Scientist: An isoleucine at the start of a target helix sits ringed by binder side chains. It belongs to a flavodoxin-like domain-containing protein from Spirochaetota, and the binder is a 76-residue minibinder.

The target sequence is: MKTLVVYASKGGYSRECAQKIAASLTGGADVVDVKKHAHKTDVASYDTVILGGGILAGRLPGALRRFCLRNATALERKRVGLFICGTDPENHEKVFAANYPAGLLDCAVVKTWLGGRILFADQKGIMRFVLKKMLKGENDVHAEQPEALKAFVTAIETI

The starting design is: SIFRPLLATLRLLAPSYSGPQRRAGEEYAEEFEADIRGDEAAEPDEEDEEERIDDERTIAELVMEDFLRVVAEAGQ

Backbone model:
Amino acid sequence: MKTLVVYASKGGYSRECAQKIAASLTGGADVVDVKKHAHKTDVASYDTVILGGGILAGRLPGALRRFCLRNATALERKRVGLFICGTDPENHEKVFAANYPAGLLDCAVVKTWLGGRILFADQKGIMRFVLKKMLKGENDVHAEQPEALKAFVTAIETI
Amino acid sequence: SIFRPLLATLRLLAPSYSGPQRRAGEEYAEEFEADIRGDEAAEPDEEDEEERIDDERTIAELVMEDFLRVVAEAGQ
């Protein structure tokens, strides 16, 4: 089984999740940052494709959303796993519905919120400003879900 | 970058209020400008231009919504 993990992150929590998923899968996986390599990524040679990224203001990064739309027909013929990352523990069904094409949502073997983390020491400039305003402070946020990641990998391998 | 035009918009909106709302809007714009200057001094990311534009638009929407919320709360 040849697996591809396509993620959208800039070295944050979503990147860690993608790397851990790939390391935890029995056959491993190729890992691609879609923000850097969207035009070079070909899903055709993979049996399983896992897609996910971090949520900001209810939205996945645009590169990932466009990748899903461009590849929707091909992806719907494969085993698909979907994830989202974020620090809000609620309303994940709505976030999935707003960010992934309906065809992918319907065919995915698993859809999981993998938790999130915000470390303010790593945030700068306008992103720090926005996060400070949204969170009403500069306290770090820890919502890591390692058991959800394990369950996600198990589902990919068994369903 | 769309953040300088956004800052200009906030600076036009803030004086349209009075009292605590005006002060809150002006303080918001000053804080936002400081973070624009920080971003302008930083090393550019390797992201493609299309993704940068998408990110900037998402952030701009959040900033405008938050500005309006902060100003409204200052009037209560």

Colleague: That isoleucine is I126, which, along with target F129, faces the binder's second helix. All structures and outcomes here come from prediction, with no binding measured in an assay. Each design is compared with its parent, the best so far.

Scientist: What does the swap E31->Y do in helix 2?

Colleague: It is far inferior by the score. Binder E31 rests against target F129 and forms salt bridges with K132 and K133. Tyrosine lacks that negative charge, which may explain the loss, but the variant has no reliable predicted pose.

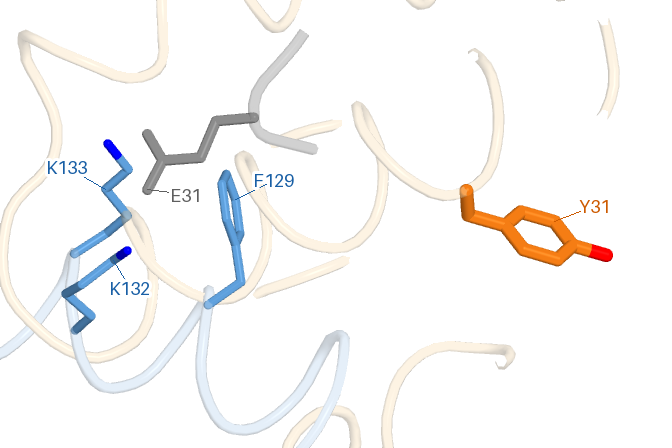
E31->Y is laid onto the parent's pose near target F129, K132 and K133, with the old side chain gray, the new one orange and target residues blue. Each close-up shows one of several predicted models, with close polar atoms joined by dashes; the description keeps to bonds found in a majority of the models.

Scientist: And E51->A, in helix 3?

Colleague: That design is far superior by the score and becomes the parent. The glutamate touched target K35 and A63 and paired with R66. Alanine sits against target G62 and A63, while binder E47 trades its salt bridge for hydrogen bonds to the backbone of target K35 and A38. A small side chain probably lets the neighboring binder loop settle.

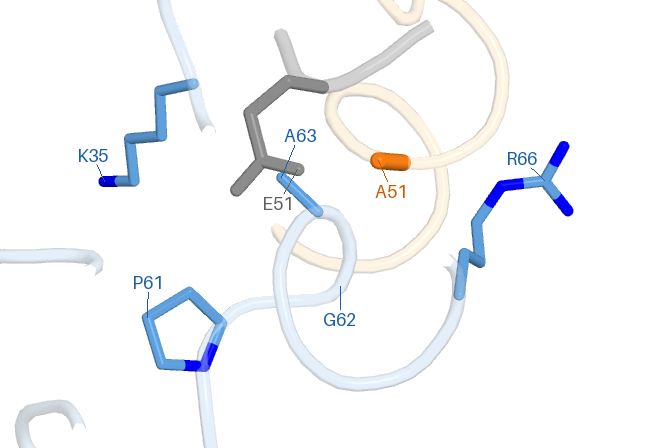
E51->A is shown with target K35, G62, A63 and R66.

Scientist: What about E31->F/D39->Q, both in helix 2?

Colleague: By the score, it is far inferior. F31 touches target I126 and F129 but cannot pair with the lysines. Q39 gives up the aspartate's hydrogen bond to the target I126 backbone and finds no lasting partner. Either loss could be responsible.

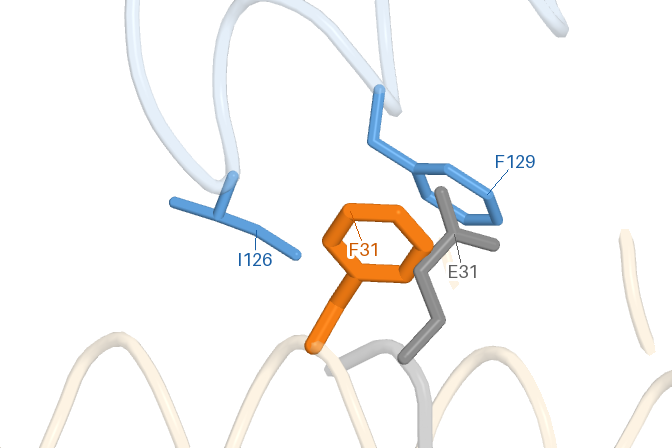
E31->F appears by target I126 and F129, with the old binder laid onto the new pose.

Scientist: How does F3->K/D48->W fare, in helix 1 and the loop before helix 3?

Colleague: It scores as inferior. K3 still touches target I126. W48 lies against target A38, A63 and R70, but the aspartate's salt bridges to R66 and R70 are gone. That basic patch may prefer an acid, though neither swap is isolated.

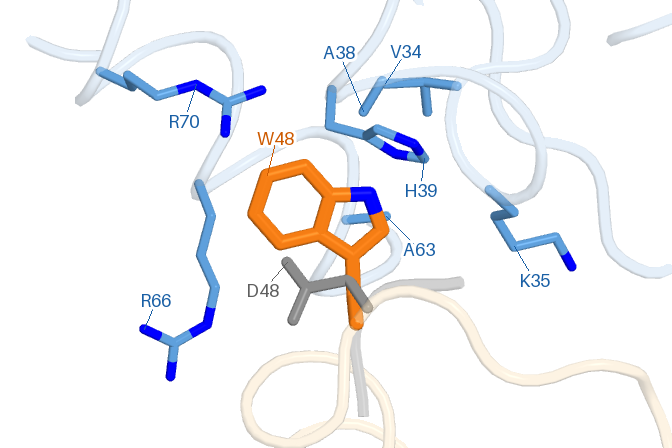
D48->W is shown among target A38, A63, R66 and R70.

Scientist: And V63->F, in helix 3?

Colleague: Far inferior by the score. Valine touched target F129, and phenylalanine also reaches I126 and V130. However, binder F32 and D35 lose target F129, and binder E31 loses its bridge to K133. The larger ring seems to crowd helix 2 away.

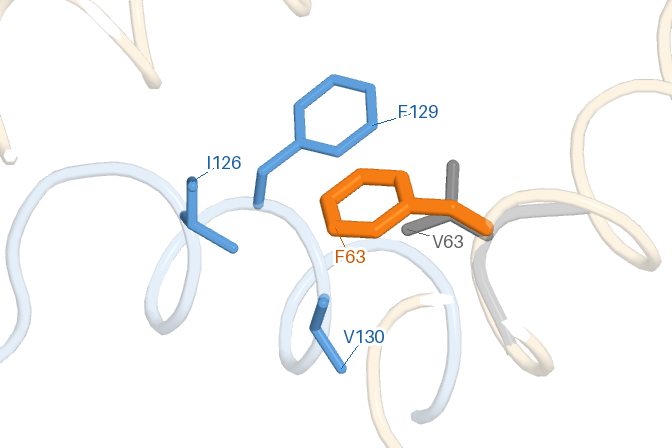
V63->F is shown beside target I126, F129 and V130.

Scientist: What comes of Y28->F/D35->A, in helix 2?

Colleague: It is superior by the score, so both swaps join A51 in the parent. F28 keeps target F129 and adds K133, while A35 touches target G125, I126 and F129 as the aspartate did. Binder R69 and E73 also gain polar contacts. Shedding a hydroxyl and a charge plausibly suits this hydrophobic patch, but the credit cannot be divided.

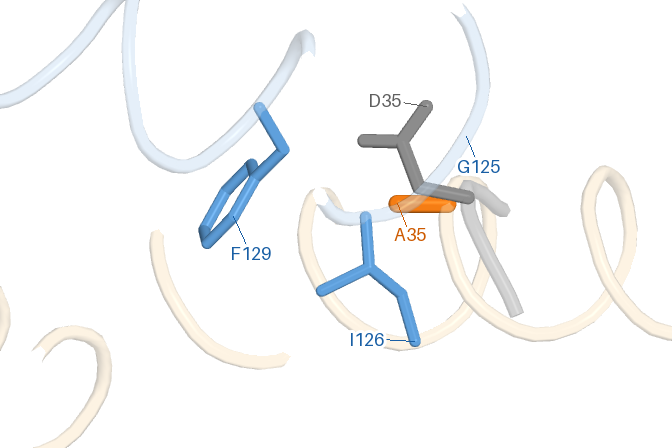
D35->A is shown against target G125, I126 and F129.

Scientist: What about R69->K, late in helix 3?

Colleague: The score is about level, and the parent stays. Arginine donated a hydrogen bond to the target K133 backbone, whereas lysine has no consistent partner. That bond appears dispensable.

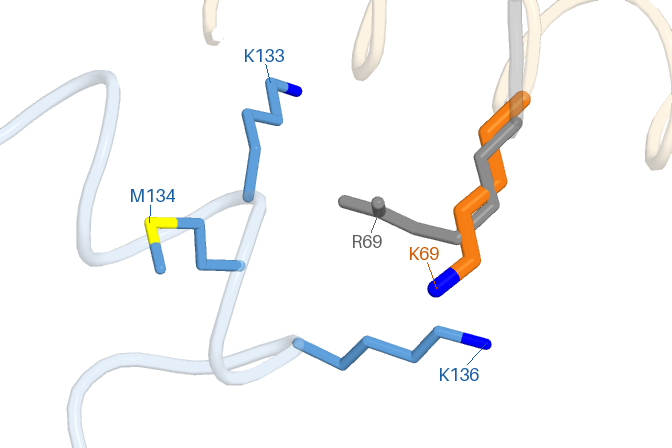
R69->K appears near target K133, M134 and K136.

Scientist: And E46->R/D55->N, in the loop and helix 3?

Colleague: That pair is inferior by the score. E46 lay against target K35, and D55 touched target P61 and hydrogen-bonded to the G62 backbone. R46 only grazes target K36, and N55 only grazes target K10. Binder E47 also loses its bonds to the backbone of K35 and A38, suggesting that the loop has shifted.

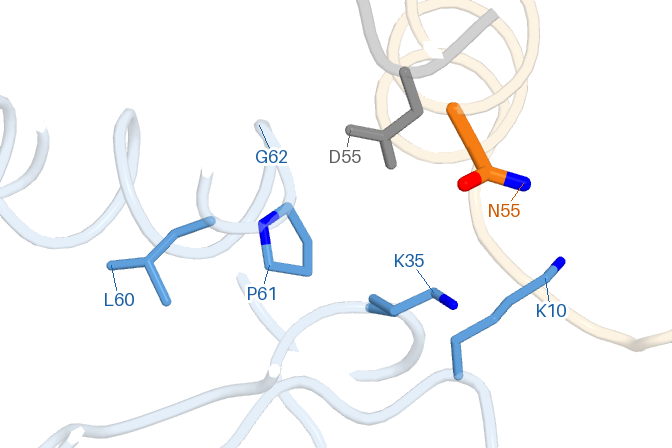
D55->N is shown with target K10, P61 and G62.

Scientist: What happens with F3->P, in helix 1?

Colleague: It roughly ties with the parent and is not kept. Proline touches target I126 as phenylalanine did, so an aromatic ring seems unnecessary. Proline is also generally tolerated in a helix's first turn.

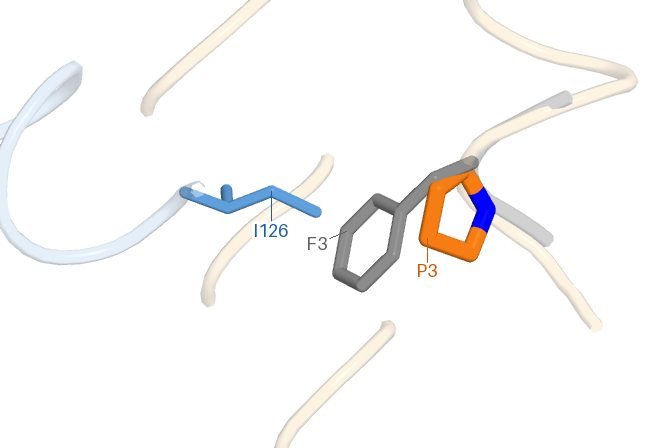
F3->P is shown next to target I126.

Scientist: And D66->T/R69->E, in helix 3?

Colleague: The score is essentially unchanged. T66 keeps the contact with target K133 and adds M134, while E69 loses the arginine's bond to the target backbone. These positions look permissive, although opposing effects could cancel.

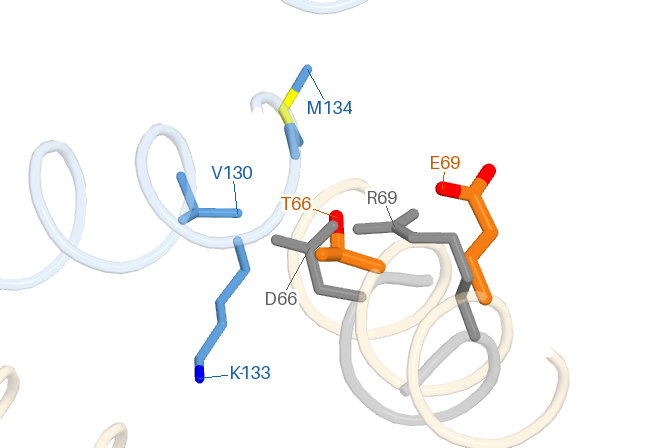
D66->T/R69->E appears with target V130, K133 and M134.

Scientist: How about E46->I/D55->G?

Colleague: The score marks it as inferior. I46 merely brushes target K36, G55 loses the contacts with target P61 and G62, and binder E47 again lets go of the target backbone. Glycine may also loosen helix 3, but the swaps' effects are not separated.

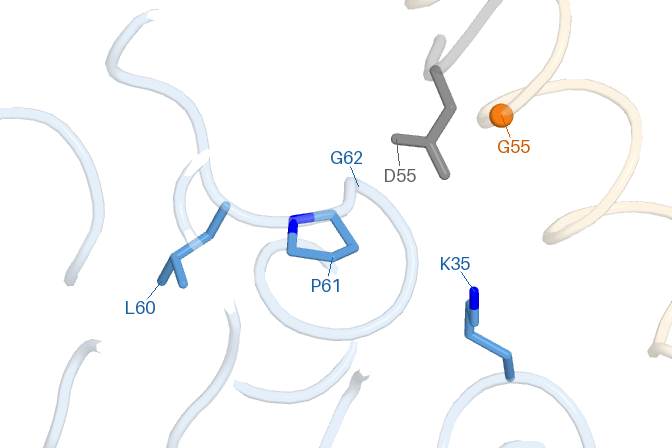
D55->G is shown near target K35, L60, P61 and G62.

Scientist: What does I36->V do in helix 2?

Colleague: It scores on a par with the parent. Valine is one carbon smaller but still reaches target I126, which apparently suffices.

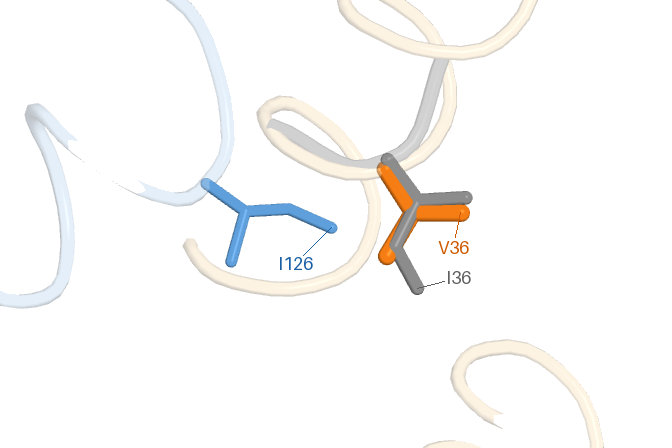
I36->V is shown beside target I126.

Scientist: And D54->A, in helix 3?

Colleague: The score hardly moves. Alanine gives up salt bridges to target R59 and R65 and gains nothing, so the contacts do not explain the tie. Perhaps water competes enough that those bridges add little.

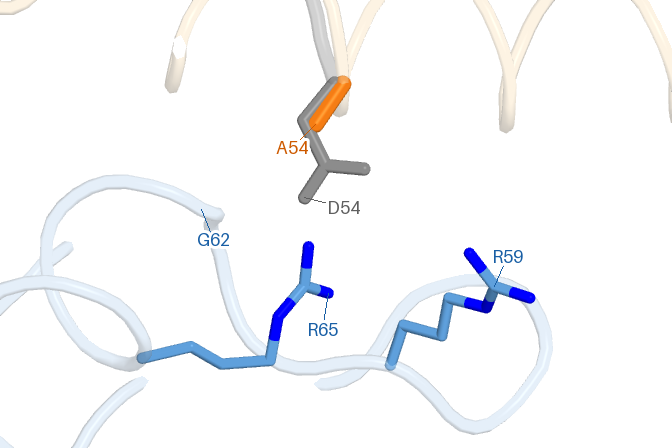
D54->A appears with target R59, G62 and R65.

Scientist: What about E46->Y/D54->E?

Colleague: It comes out about even. Y46 lies against target K35 as the glutamate did, and E54 keeps the arginine bridges while adding target G62. Position 46 apparently needs no charge. That hints at binder D55 as the source of the earlier paired losses, though those designs also lost the contact between position 46 and target K35.

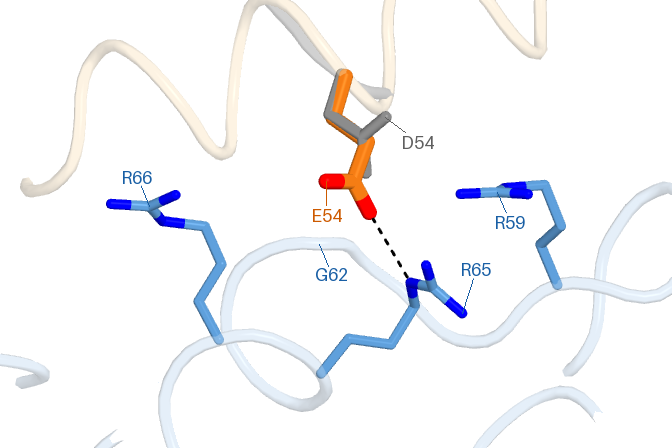
D54->E is shown among target R59, G62, R65 and R66.

Scientist: And E50->A, early in helix 3?

Colleague: Neither superior nor inferior by the score. The salt bridge to target R66 disappears, and alanine only skims that arginine. Binder D48 may supply enough negative charge nearby.

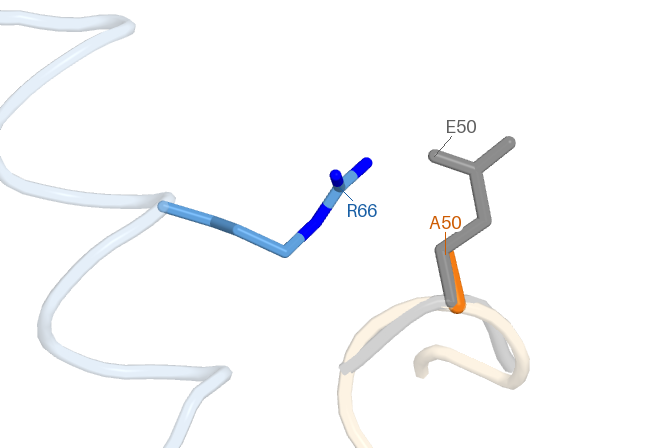
E50->A is shown by target R66.

Scientist: How does A42->W/A51->W do, in helices 2 and 3?

Colleague: It is inferior by the score. W42 reaches target K124, where alanine had no regular contact. W51 keeps target G62 and A63 and adds K35, but binder E47 loses its bonds to the backbone of target K35, A38 and H39. Bulk at 51 may displace the loop, though W42 could contribute.

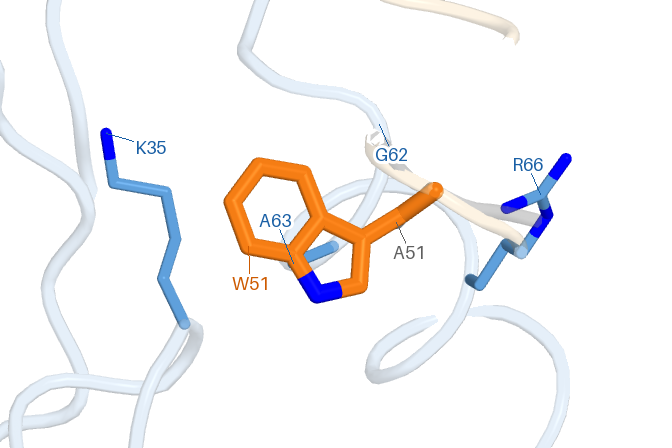
A51->W appears with target K35, G62, A63 and R66.

Scientist: And E31->F/A51->S?

Colleague: By the score, it is inferior to the parent. F31 keeps target F129 but loses the K133 salt bridge. S51 stays on target A63, leaves G62 and hydrogen-bonds to R66, while binder E47 loses its bonds to target K35 and A38. Smallness alone may not suffice at 51, but F31 could also account for the result.

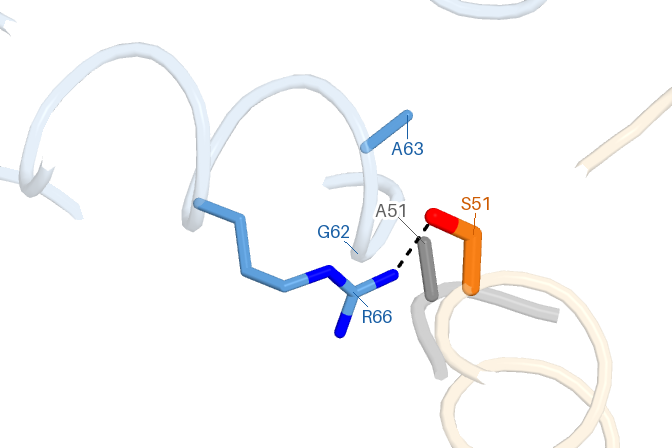
A51->S is shown with target G62, A63 and R66.

Scientist: Which design is best overall?

Colleague: The one carrying Y28->F/D35->A/E51->A. It is far superior to the start by the score, and its interface is predicted with confidence.

Its sequence is: SIFRPLLATLRLLAPSYSGPQRRAGEEFAEEFEAAIRGDEAAEPDEEDEEARIDDERTIAELVMEDFLRVVAEAGQ

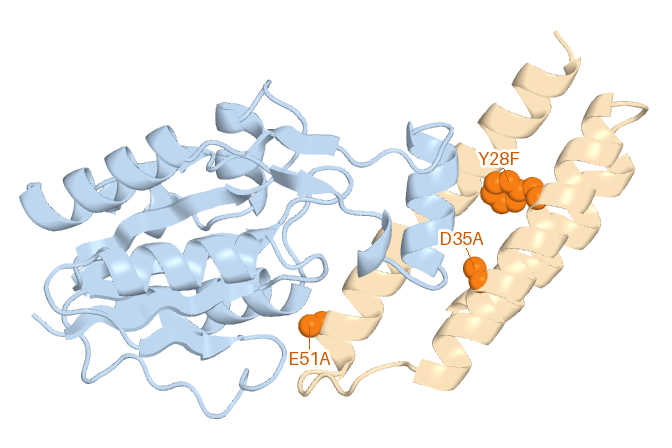
The whole final complex is shown with the target pale blue, the binder pale orange and the side chains that differ from the start as orange spheres.

Scientist: So what does this target want from a binder?

Colleague: The predictions favor a snug nonpolar surface around target I126 and F129, supplied by binder F28, F32, A35 and isoleucine or valine at 36. Acids border it: binder E31 pairs with target K133, and binder D39 bonds to the I126 backbone. Binder L62 covers target L56, V130 and M134, though no swap tests it.

At the other end, they favor alanine at binder 51 against target G62 and A63, binder E47 and D55 bonded to target backbone, and probably an acid at 48 facing the target arginines. Binder positions 3, 50, 54, 66 and 69 leave some freedom, so a salt bridge is not automatically valuable.

They disfavor aromatics at binder 31, phenylalanine at 63, long or bulky side chains at 51, and swaps that pull binder E47 off the target backbone, even when new contacts appear.